Mutating a minibinder against a PqqD family chaperone

The binder covered a mixed surface on a PqqD family peptide modification chaperone from a Bacteroidales bacterium. The site ran from a patch of aromatic and methionine side chains, across a strand, to a helix carrying both hydrophobic and charged residues. All structures and binding effects described here were computed, and none was measured.

Target sequence: MSRNTEKINLLNVIPLHDDLVVSSVSVEGNIILSYPRFRNRWMQKYLTPKKKNFYFTVELEKYGTMIWQLIDGQHTVADIMEQMLIEFKDEPQIEDRVLKYIIQLHKDKFIKLYSSIK

Starting minibinder, 94 residues: MSLRELIERLKEIAQEIYEKAEEGDVDEVDELKEEAEELIEEVFERGPDEKVWEVVFKVQDVMYLIPFPFPSSKTIEKMRKNVEKIKEIDVDEQ

This is the structural model for those sequences.
Amino acid sequence: MSRNTEKINLLNVIPLHDDLVVSSVSVEGNIILSYPRFRNRWMQKYLTPKKKNFYFTVELEKYGTMIWQLIDGQHTVADIMEQMLIEFKDEPQIEDRVLKYIIQLHKDKFIKLYSSIK
Amino acid sequence: MSLRELIERLKEIAQEIYEKAEEGDVDEVDELKEEAEELIEEVFERGPDEKVWEVVFKVQDVMYLIPFPFPSSKTIEKMRKNVEKIKEIDVDEQ
């Protein structure tokens, strides 16, 4: 019972974009993410000659673009997995892959996942 | 580890990330990224010069390409190209 309750609570988390991530759309319609490489202030001592705000930039692909767009503050993790399943019903293991992608986005600090309890 | 050793290990990690990403080994890529993040913090503590920063930035250009678990040949090829660029950076001007 408690293990099943914990899994349900994880799926009920609503992910959010990290405040420092800036996004845009490529000409192909894919999301492009830009994120500061480093957040601490000593980095600015080494950013010469005035190359400000060194950003890492990545272009997401079809699946990542849709997942990113569904991370809008109104979808739980479970909601995102369901929408991806509907859109890509022929993709093997799409729900597990979507979950792993969201976890990867969190590990790489592109998104926040809030603990729903306490 | 010396700064030189840190940088050589970071270059190795970038190559290994590309190889493991090509094989689809998500767990090993995650482990390699964690090691690289620790080494990058150690590099920062040493006050790196511009060439050392260039290596660190290009290693990050490999680490944070997000192919998983939706890999594409274009993303993997970009990893390969970025690893080749890392190999061209010579920080052994002593």

On the binder's second helix, Asp30 and Lys33 formed salt bridges with target Lys107 and Asp108, while Phe44 lay against target Phe38, Trp42 and Met43. On its third helix, Trp53 joined that aromatic patch, Phe57, Gln60 and Asp61 gathered around target Arg37, and Tyr64 met target Phe56. The following loop set Ile66, Pro69 and Phe70 against target Tyr101 and its neighbours. Each mutant was made from the current lead, initially this starting design, and compared with it.

Mutant 1. W53K ranked about level with the current lead and was not kept. The tryptophan on helix 3 had rested against target Phe38 and Tyr46, whereas lysine only grazed Tyr46. Binder Tyr64 also lost contact with target Asp108. The large ring apparently contributed less than its contacts suggested.

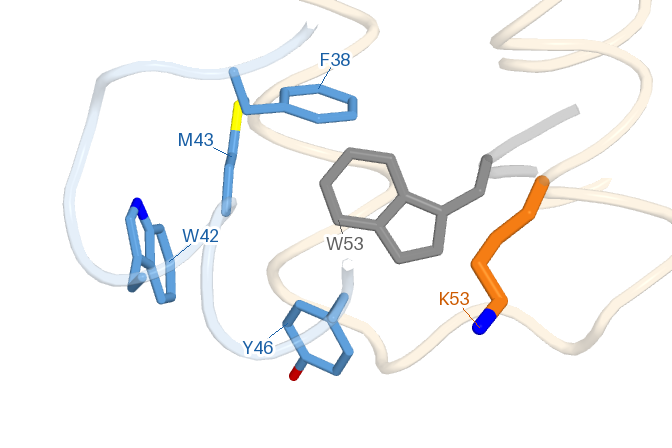
W53K beside target Phe38, Trp42, Met43 and Tyr46, with the old side chain in gray, the new one in orange and target residues in blue. Throughout, dashed lines are the polar contacts of just the one model drawn; the discussion ignores those that don't recur across predictions.

Mutant 2. D30F with Y64Q scored below the current lead. Binder Phe30 traded the salt bridge to target Lys107 for packing against Gln104 and Lys107. Binder Gln64 still reached target Phe56 but no longer Asp108. Either placing a nonpolar ring among polar side chains or removing one beside Phe56 could have been responsible.

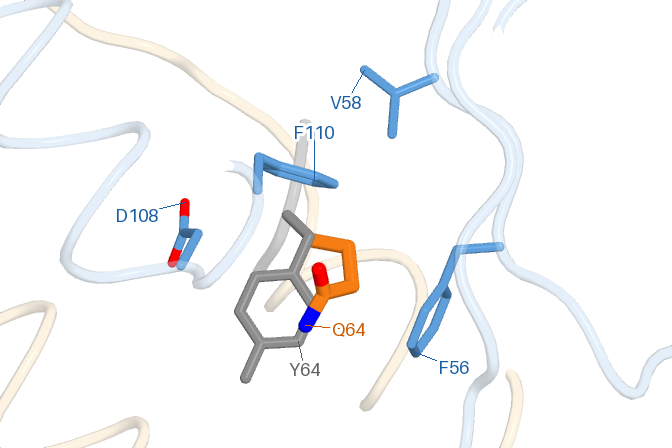
Y64Q with target Phe56, Val58, Asp108 and Phe110.

Mutant 3. Combining Y64F and I66A gave a design that underperformed in silico. Binder Phe64 found hydrophobic partners in target Phe56, Val58 and Phe110. In the loop, however, alanine lost the isoleucine's contacts with target Tyr101, Gln104 and Phe110, and binder Pro69 stopped packing against target Arg97. Lost loop packing seemed the likelier cause, though the mutations were not separated.

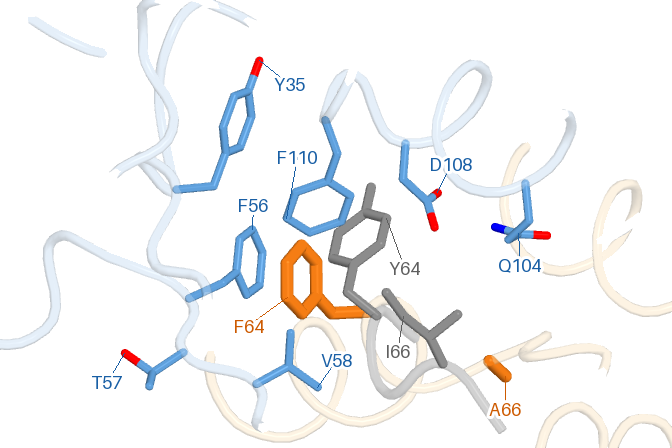
Y64F and I66A near target Phe56, Val58, Gln104 and Phe110.

Mutant 4. Y64D plus P69L ranked worse than the current lead. The short, charged Asp64 gave up the tyrosine's contacts with target Phe56 and Asp108. In the binder loop, Leu69 lost the backbone hydrogen bond to target Arg97 and only brushed that helix. A new contact between binder Glu41 and target Trp42 evidently did not compensate.

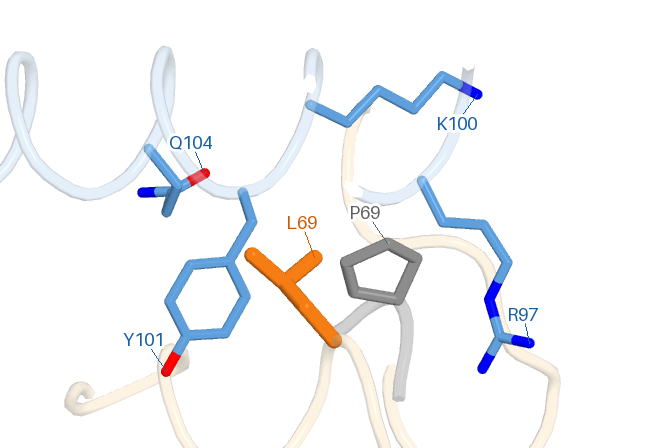
P69L facing target Arg97, Lys100, Tyr101 and Gln104.

Mutant 5. D61M scored far below the current lead. Methionine reached target Phe56 but could not replace the salt bridge to target Arg37, and the hydrogen bonds from binder Phe57 and Gln60 to that arginine disappeared too. This suggested that the carboxylate on helix 3 held Arg37 in position for a whole polar network.

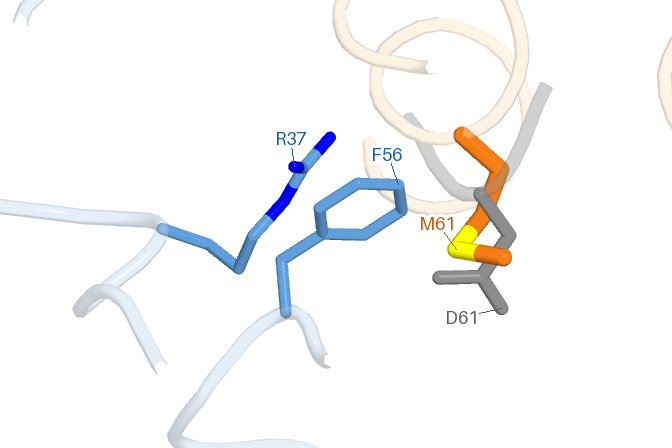
D61M with target Arg37 and Phe56.

Mutant 6. Y64P and P69R together underperformed in silico. Binder Pro64 made no lasting contact, and proline also tends to distort helices. Binder Arg69 kept the backbone hydrogen bond to target Arg97 and lay along Lys100 and Tyr101, bringing positive charge to an already basic patch. Either change might have outweighed a new salt bridge from binder Glu34 to target Lys107.

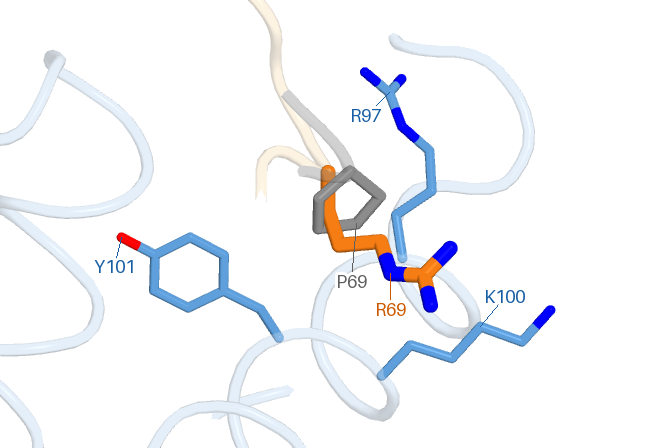
P69R alongside target Arg97, Lys100 and Tyr101.

Mutant 7. W53Y left the ranking essentially unchanged, and the current lead stayed. In place of the tryptophan's packing against target Phe38 and Tyr46, tyrosine hydrogen-bonded to the Tyr46 backbone and touched target Leu47. Taken with the lysine result, this pointed to a tolerant position.

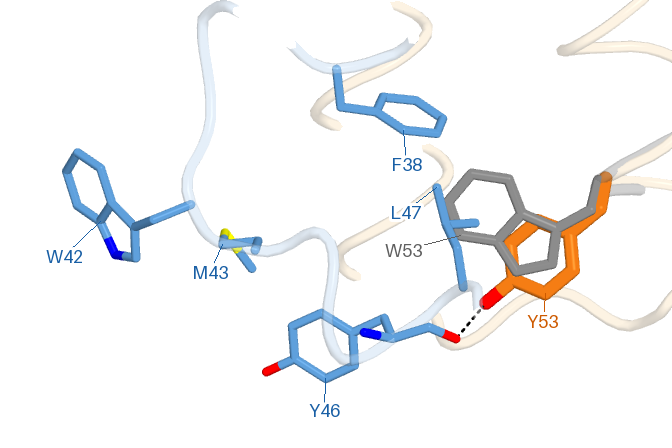
W53Y among target Phe38, Trp42, Met43, Tyr46 and Leu47.

Mutant 8. With K33Y, the design ranked worse. The lysine on helix 2 had paired with target Asp108, while tyrosine only skimmed Gln104 and Asp108. A salt bridge appeared elsewhere, between binder Lys74 and target Glu59, but losing the charge pair at position 33 probably mattered more.

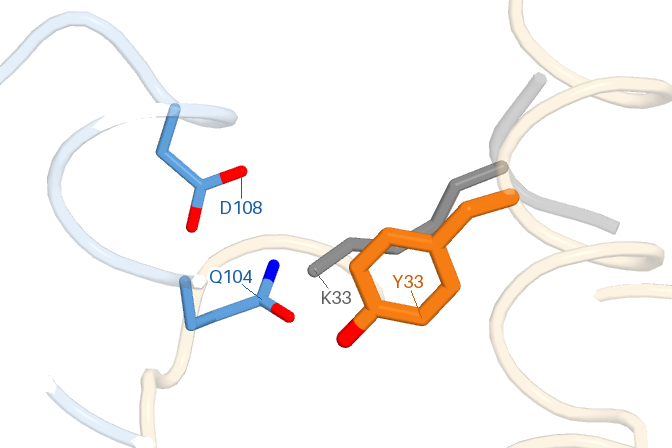
K33Y opposite target Gln104 and Asp108.

Mutant 9. V56M scored on a par with the current lead and was not carried forward. The valine on helix 3 had been only marginally in contact with target Phe38, and methionine found no consistent partner. Extra length seemed to offer nothing at this fringe position.

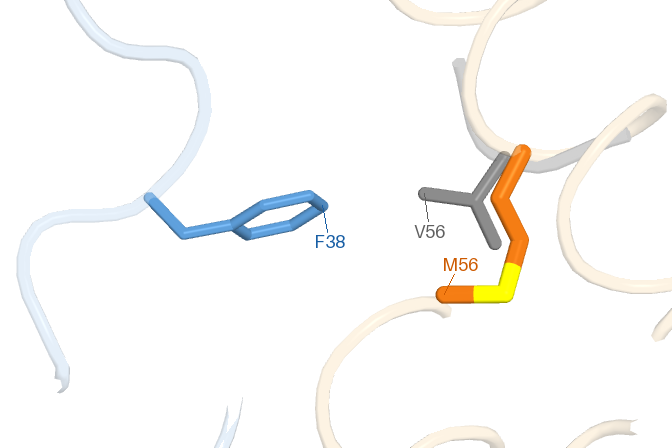
V56M near target Phe38.

Mutant 10. The pair D30H and K33Q scored below the current lead. Both salt bridges from helix 2 were gone. Binder His30 instead hydrogen-bonded to target Gln104 and leaned on Lys107, while binder Gln33 scarcely reached target Asp108. Binder Tyr64 and Phe70 also lost contact with target Asp108 and Tyr63, respectively. The result fitted a need for Lys33 without isolating it.

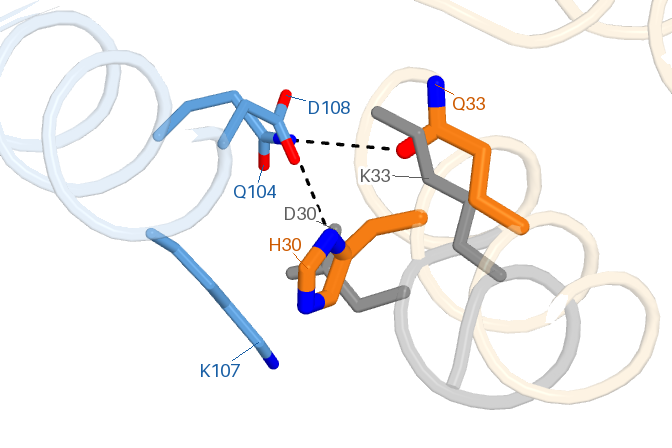
D30H and K33Q with target Gln104, Lys107 and Asp108.

Mutant 11. L65A outperformed the current lead in silico and replaced it, so later mutants carried Ala65. This loop leucine had only grazed target Val58, and alanine made no lasting contact itself. However, binder Ile66 now packed against Val58, and binder Phe70 against target Glu61. Trimming a bulky neighbour may have let the loop settle more closely.

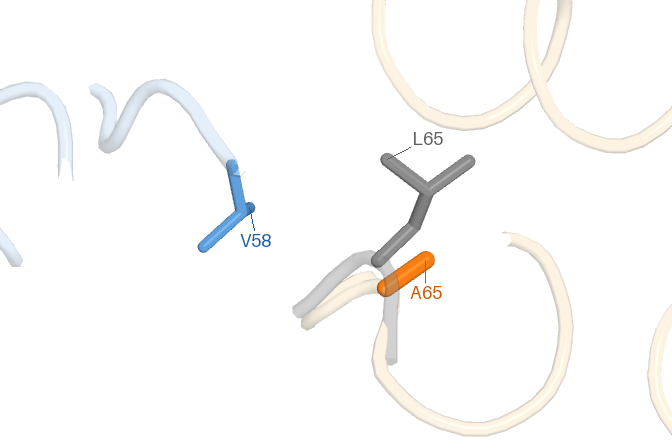
L65A next to target Val58.

Mutant 12. K33Y combined with E41D ranked far worse than the current lead. Binder Tyr33 again forfeited the salt bridge to target Asp108. Further along helix 2, the shorter Asp41 lost the glutamate's contact with target Met43. The drop exceeded that for K33Y alone, hinting at a cost from E41D, although the lead had changed in between.

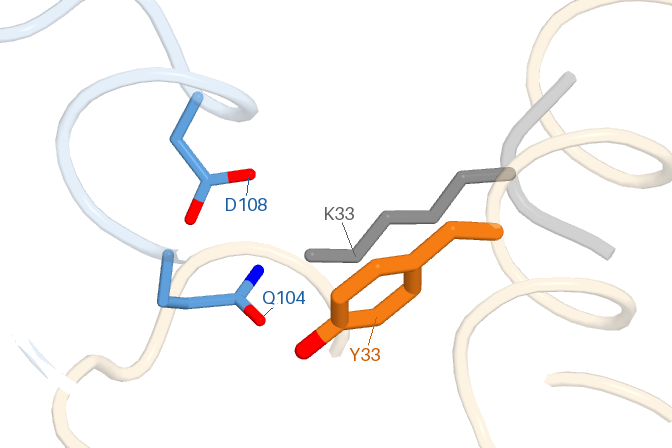
K33Y beside target Gln104 and Asp108.

Mutant 13. I66V with K74H underperformed in silico. The loop isoleucine had nestled against target Val58, Tyr101 and Phe110, but valine, one carbon smaller, only brushed Val58 and Tyr101. Binder Phe70 also lost target Glu61. Position 74 on helix 4 had no stable contact before or after in this comparison, so reduced hydrophobic reach at 66 was the more plausible explanation.

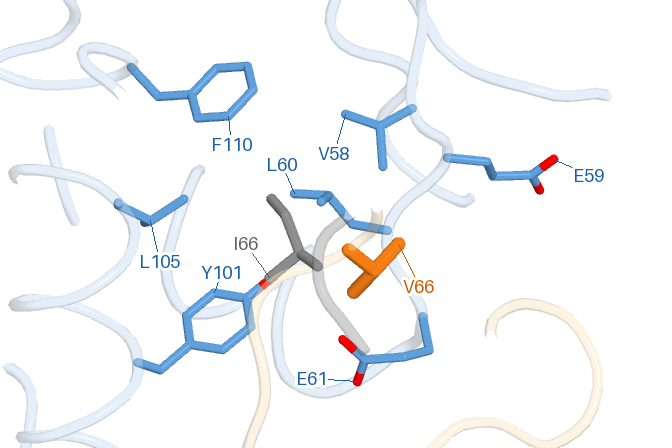
I66V amid target Val58, Leu60, Tyr101, Leu105 and Phe110.

Mutant 14. F57Y ranked about the same as the current lead, which kept its phenylalanine. Tyrosine preserved the backbone hydrogen bond to target Arg37 and the packing against Arg37, Phe38 and Asn53. The added hydroxyl appeared to be accommodated without gaining anything.

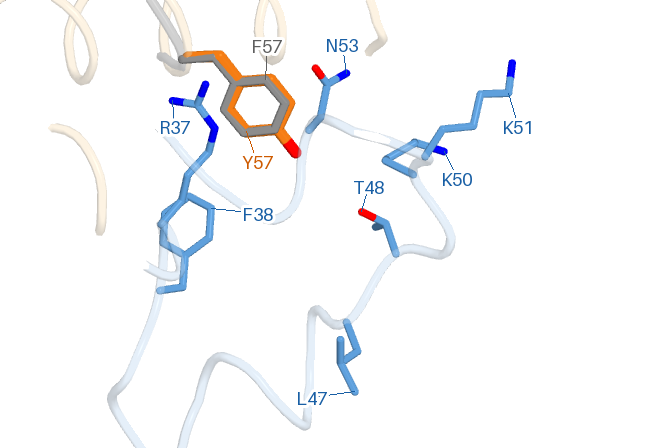
F57Y with target Arg37, Phe38, Leu47 and Asn53.

Mutant 15. D61T plus Y64F scored below the current lead. Binder Phe64 retained the tyrosine's contacts with target Phe56 and Asp108, whereas the neutral Thr61 lost the salt bridge and hardly reached target Arg37. Binder Phe70 also slipped from target Glu61. Given D61M, the missing carboxylate was the main suspect.

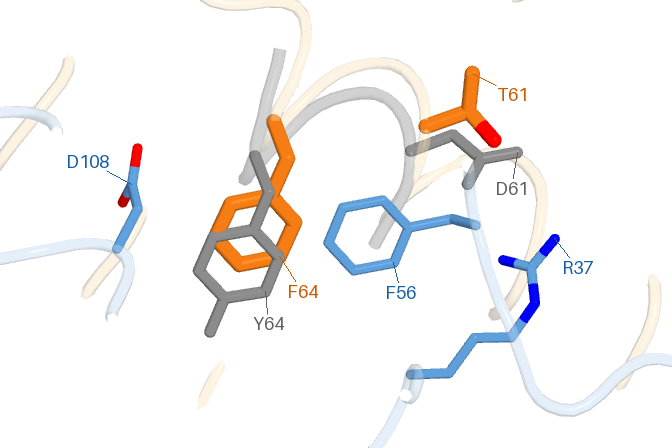
Y64F and D61T facing target Arg37, Phe56 and Asp108.

Mutant 16. K33L and F57L together underperformed by a wide margin in silico. Binder Leu33 offered nothing to target Asp108. Binder Leu57 kept its backbone hydrogen bond and its packing with target Arg37 and Phe38, but lost Asn53. Binder Gln60, Tyr64 and Ile66 shed contacts as well, suggesting a general loosening that could not be assigned to either mutation.

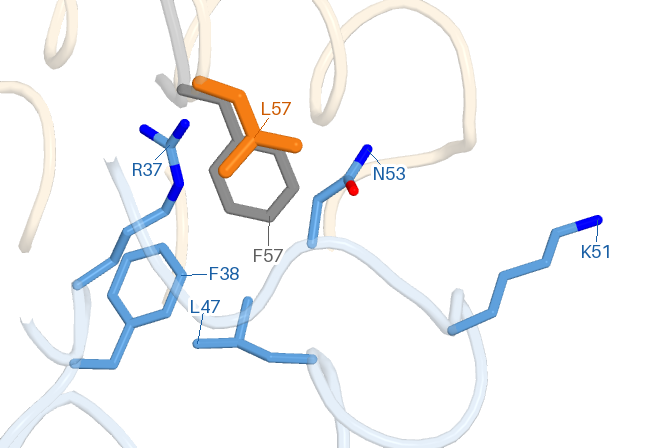
F57L near target Arg37, Phe38, Leu47 and Asn53.

Mutant 17. F44L scored roughly even with the current lead and was not adopted. On helix 2, leucine kept target Phe38 and Trp42 and exchanged Met43 for Tyr46, where it also made a backbone hydrogen bond. Binder Trp53 and Phe57 picked up target Phe54. This patch seemed to accept an aliphatic side chain as readily as a ring.

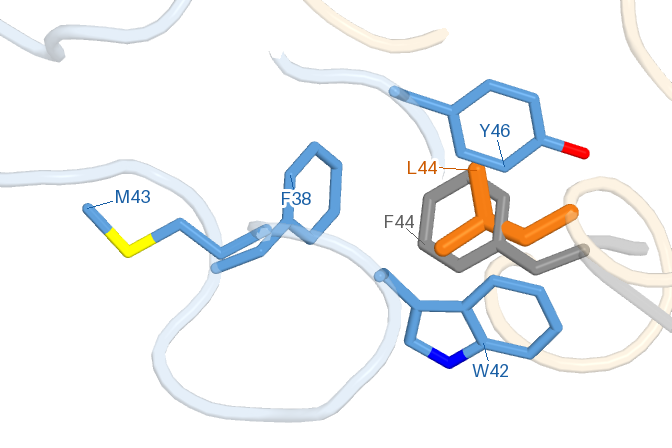
F44L against target Phe38, Trp42, Met43 and Tyr46.

Mutant 18. The mutant carrying F44N and Y64V ranked worse. Polar Asn44 kept only target Met43, losing Phe38 and Trp42. Binder Val64 held target Phe56 and swapped Asp108 for Phe110. Poorer coverage of the aromatic patch could explain the result, as could putting a small, branched residue with low helix preference at 64.

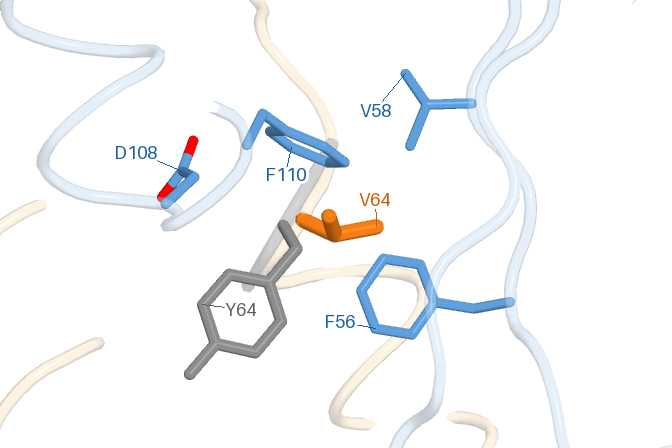
Y64V with target Phe56, Val58, Asp108 and Phe110.

Mutant 19. D30N with P48A ranked better and became the current lead. Binder Asn30 exchanged the salt bridge to target Lys107 for a hydrogen bond to Gln104. Ala48, in the loop before helix 3, lightly touched target Tyr46, where proline had made no lasting contact. Binder Phe44 shifted from target Phe38 to Tyr46, and binder Ile40 took up Phe38. Helix 2 may have seated better, but neither mutation could be credited alone.

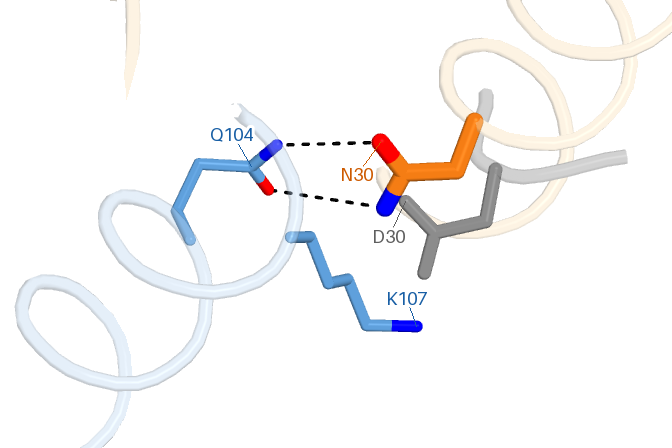
D30N beside target Gln104 and Lys107.

The best design overall carried L65A, D30N and P48A. It ranked far better than the starting design, and its interface was predicted with confidence.

Final sequence: MSLRELIERLKEIAQEIYEKAEEGDVDEVNELKEEAEELIEEVFERGADEKVWEVVFKVQDVMYAIPFPFPSSKTIEKMRKNVEKIKEIDVDEQ

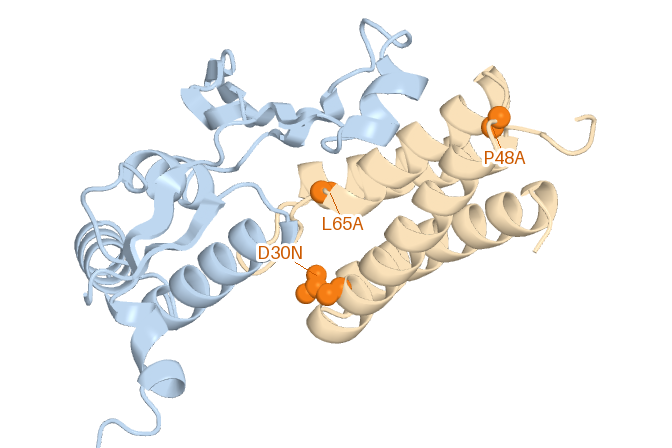
The whole final complex, with the target in pale blue, the binder in pale orange and side chains that differ from the start as orange spheres.

For this target, the predictions favoured two charge pairs: binder Asp61 with target Arg37, supported by hydrogen bonds from binder Phe57 and Gln60, and binder Lys33 with target Asp108. Every mutant that removed either charge ranked worse. The salt bridge to target Lys107 appeared dispensable, since the best design used a neutral amide at binder position 30 to reach target Gln104.

They also favoured a close-fitting hydrophobic loop. That meant a small residue at binder position 65, a full-sized isoleucine at 66 against target Val58, Tyr101 and Phe110, and proline at 69 against target Arg97 and Tyr101, although the evidence for 66 and 69 came from double mutants. Binder Phe70 made broad contact around target Tyr63, Ile94 and Tyr101 but was never mutated.

Around target Phe38, the predictions were more permissive, accepting phenylalanine or leucine at binder position 44, phenylalanine or tyrosine at 57, and even lysine at 53. Tyrosine remained the safest choice at 64, which was never changed alone. The changes to avoid, judging by predicted binding, were trading either key charge pair for hydrophobic bulk and, less certainly, shortening binder Ile66 or putting small polar residues against the target's aromatic surfaces.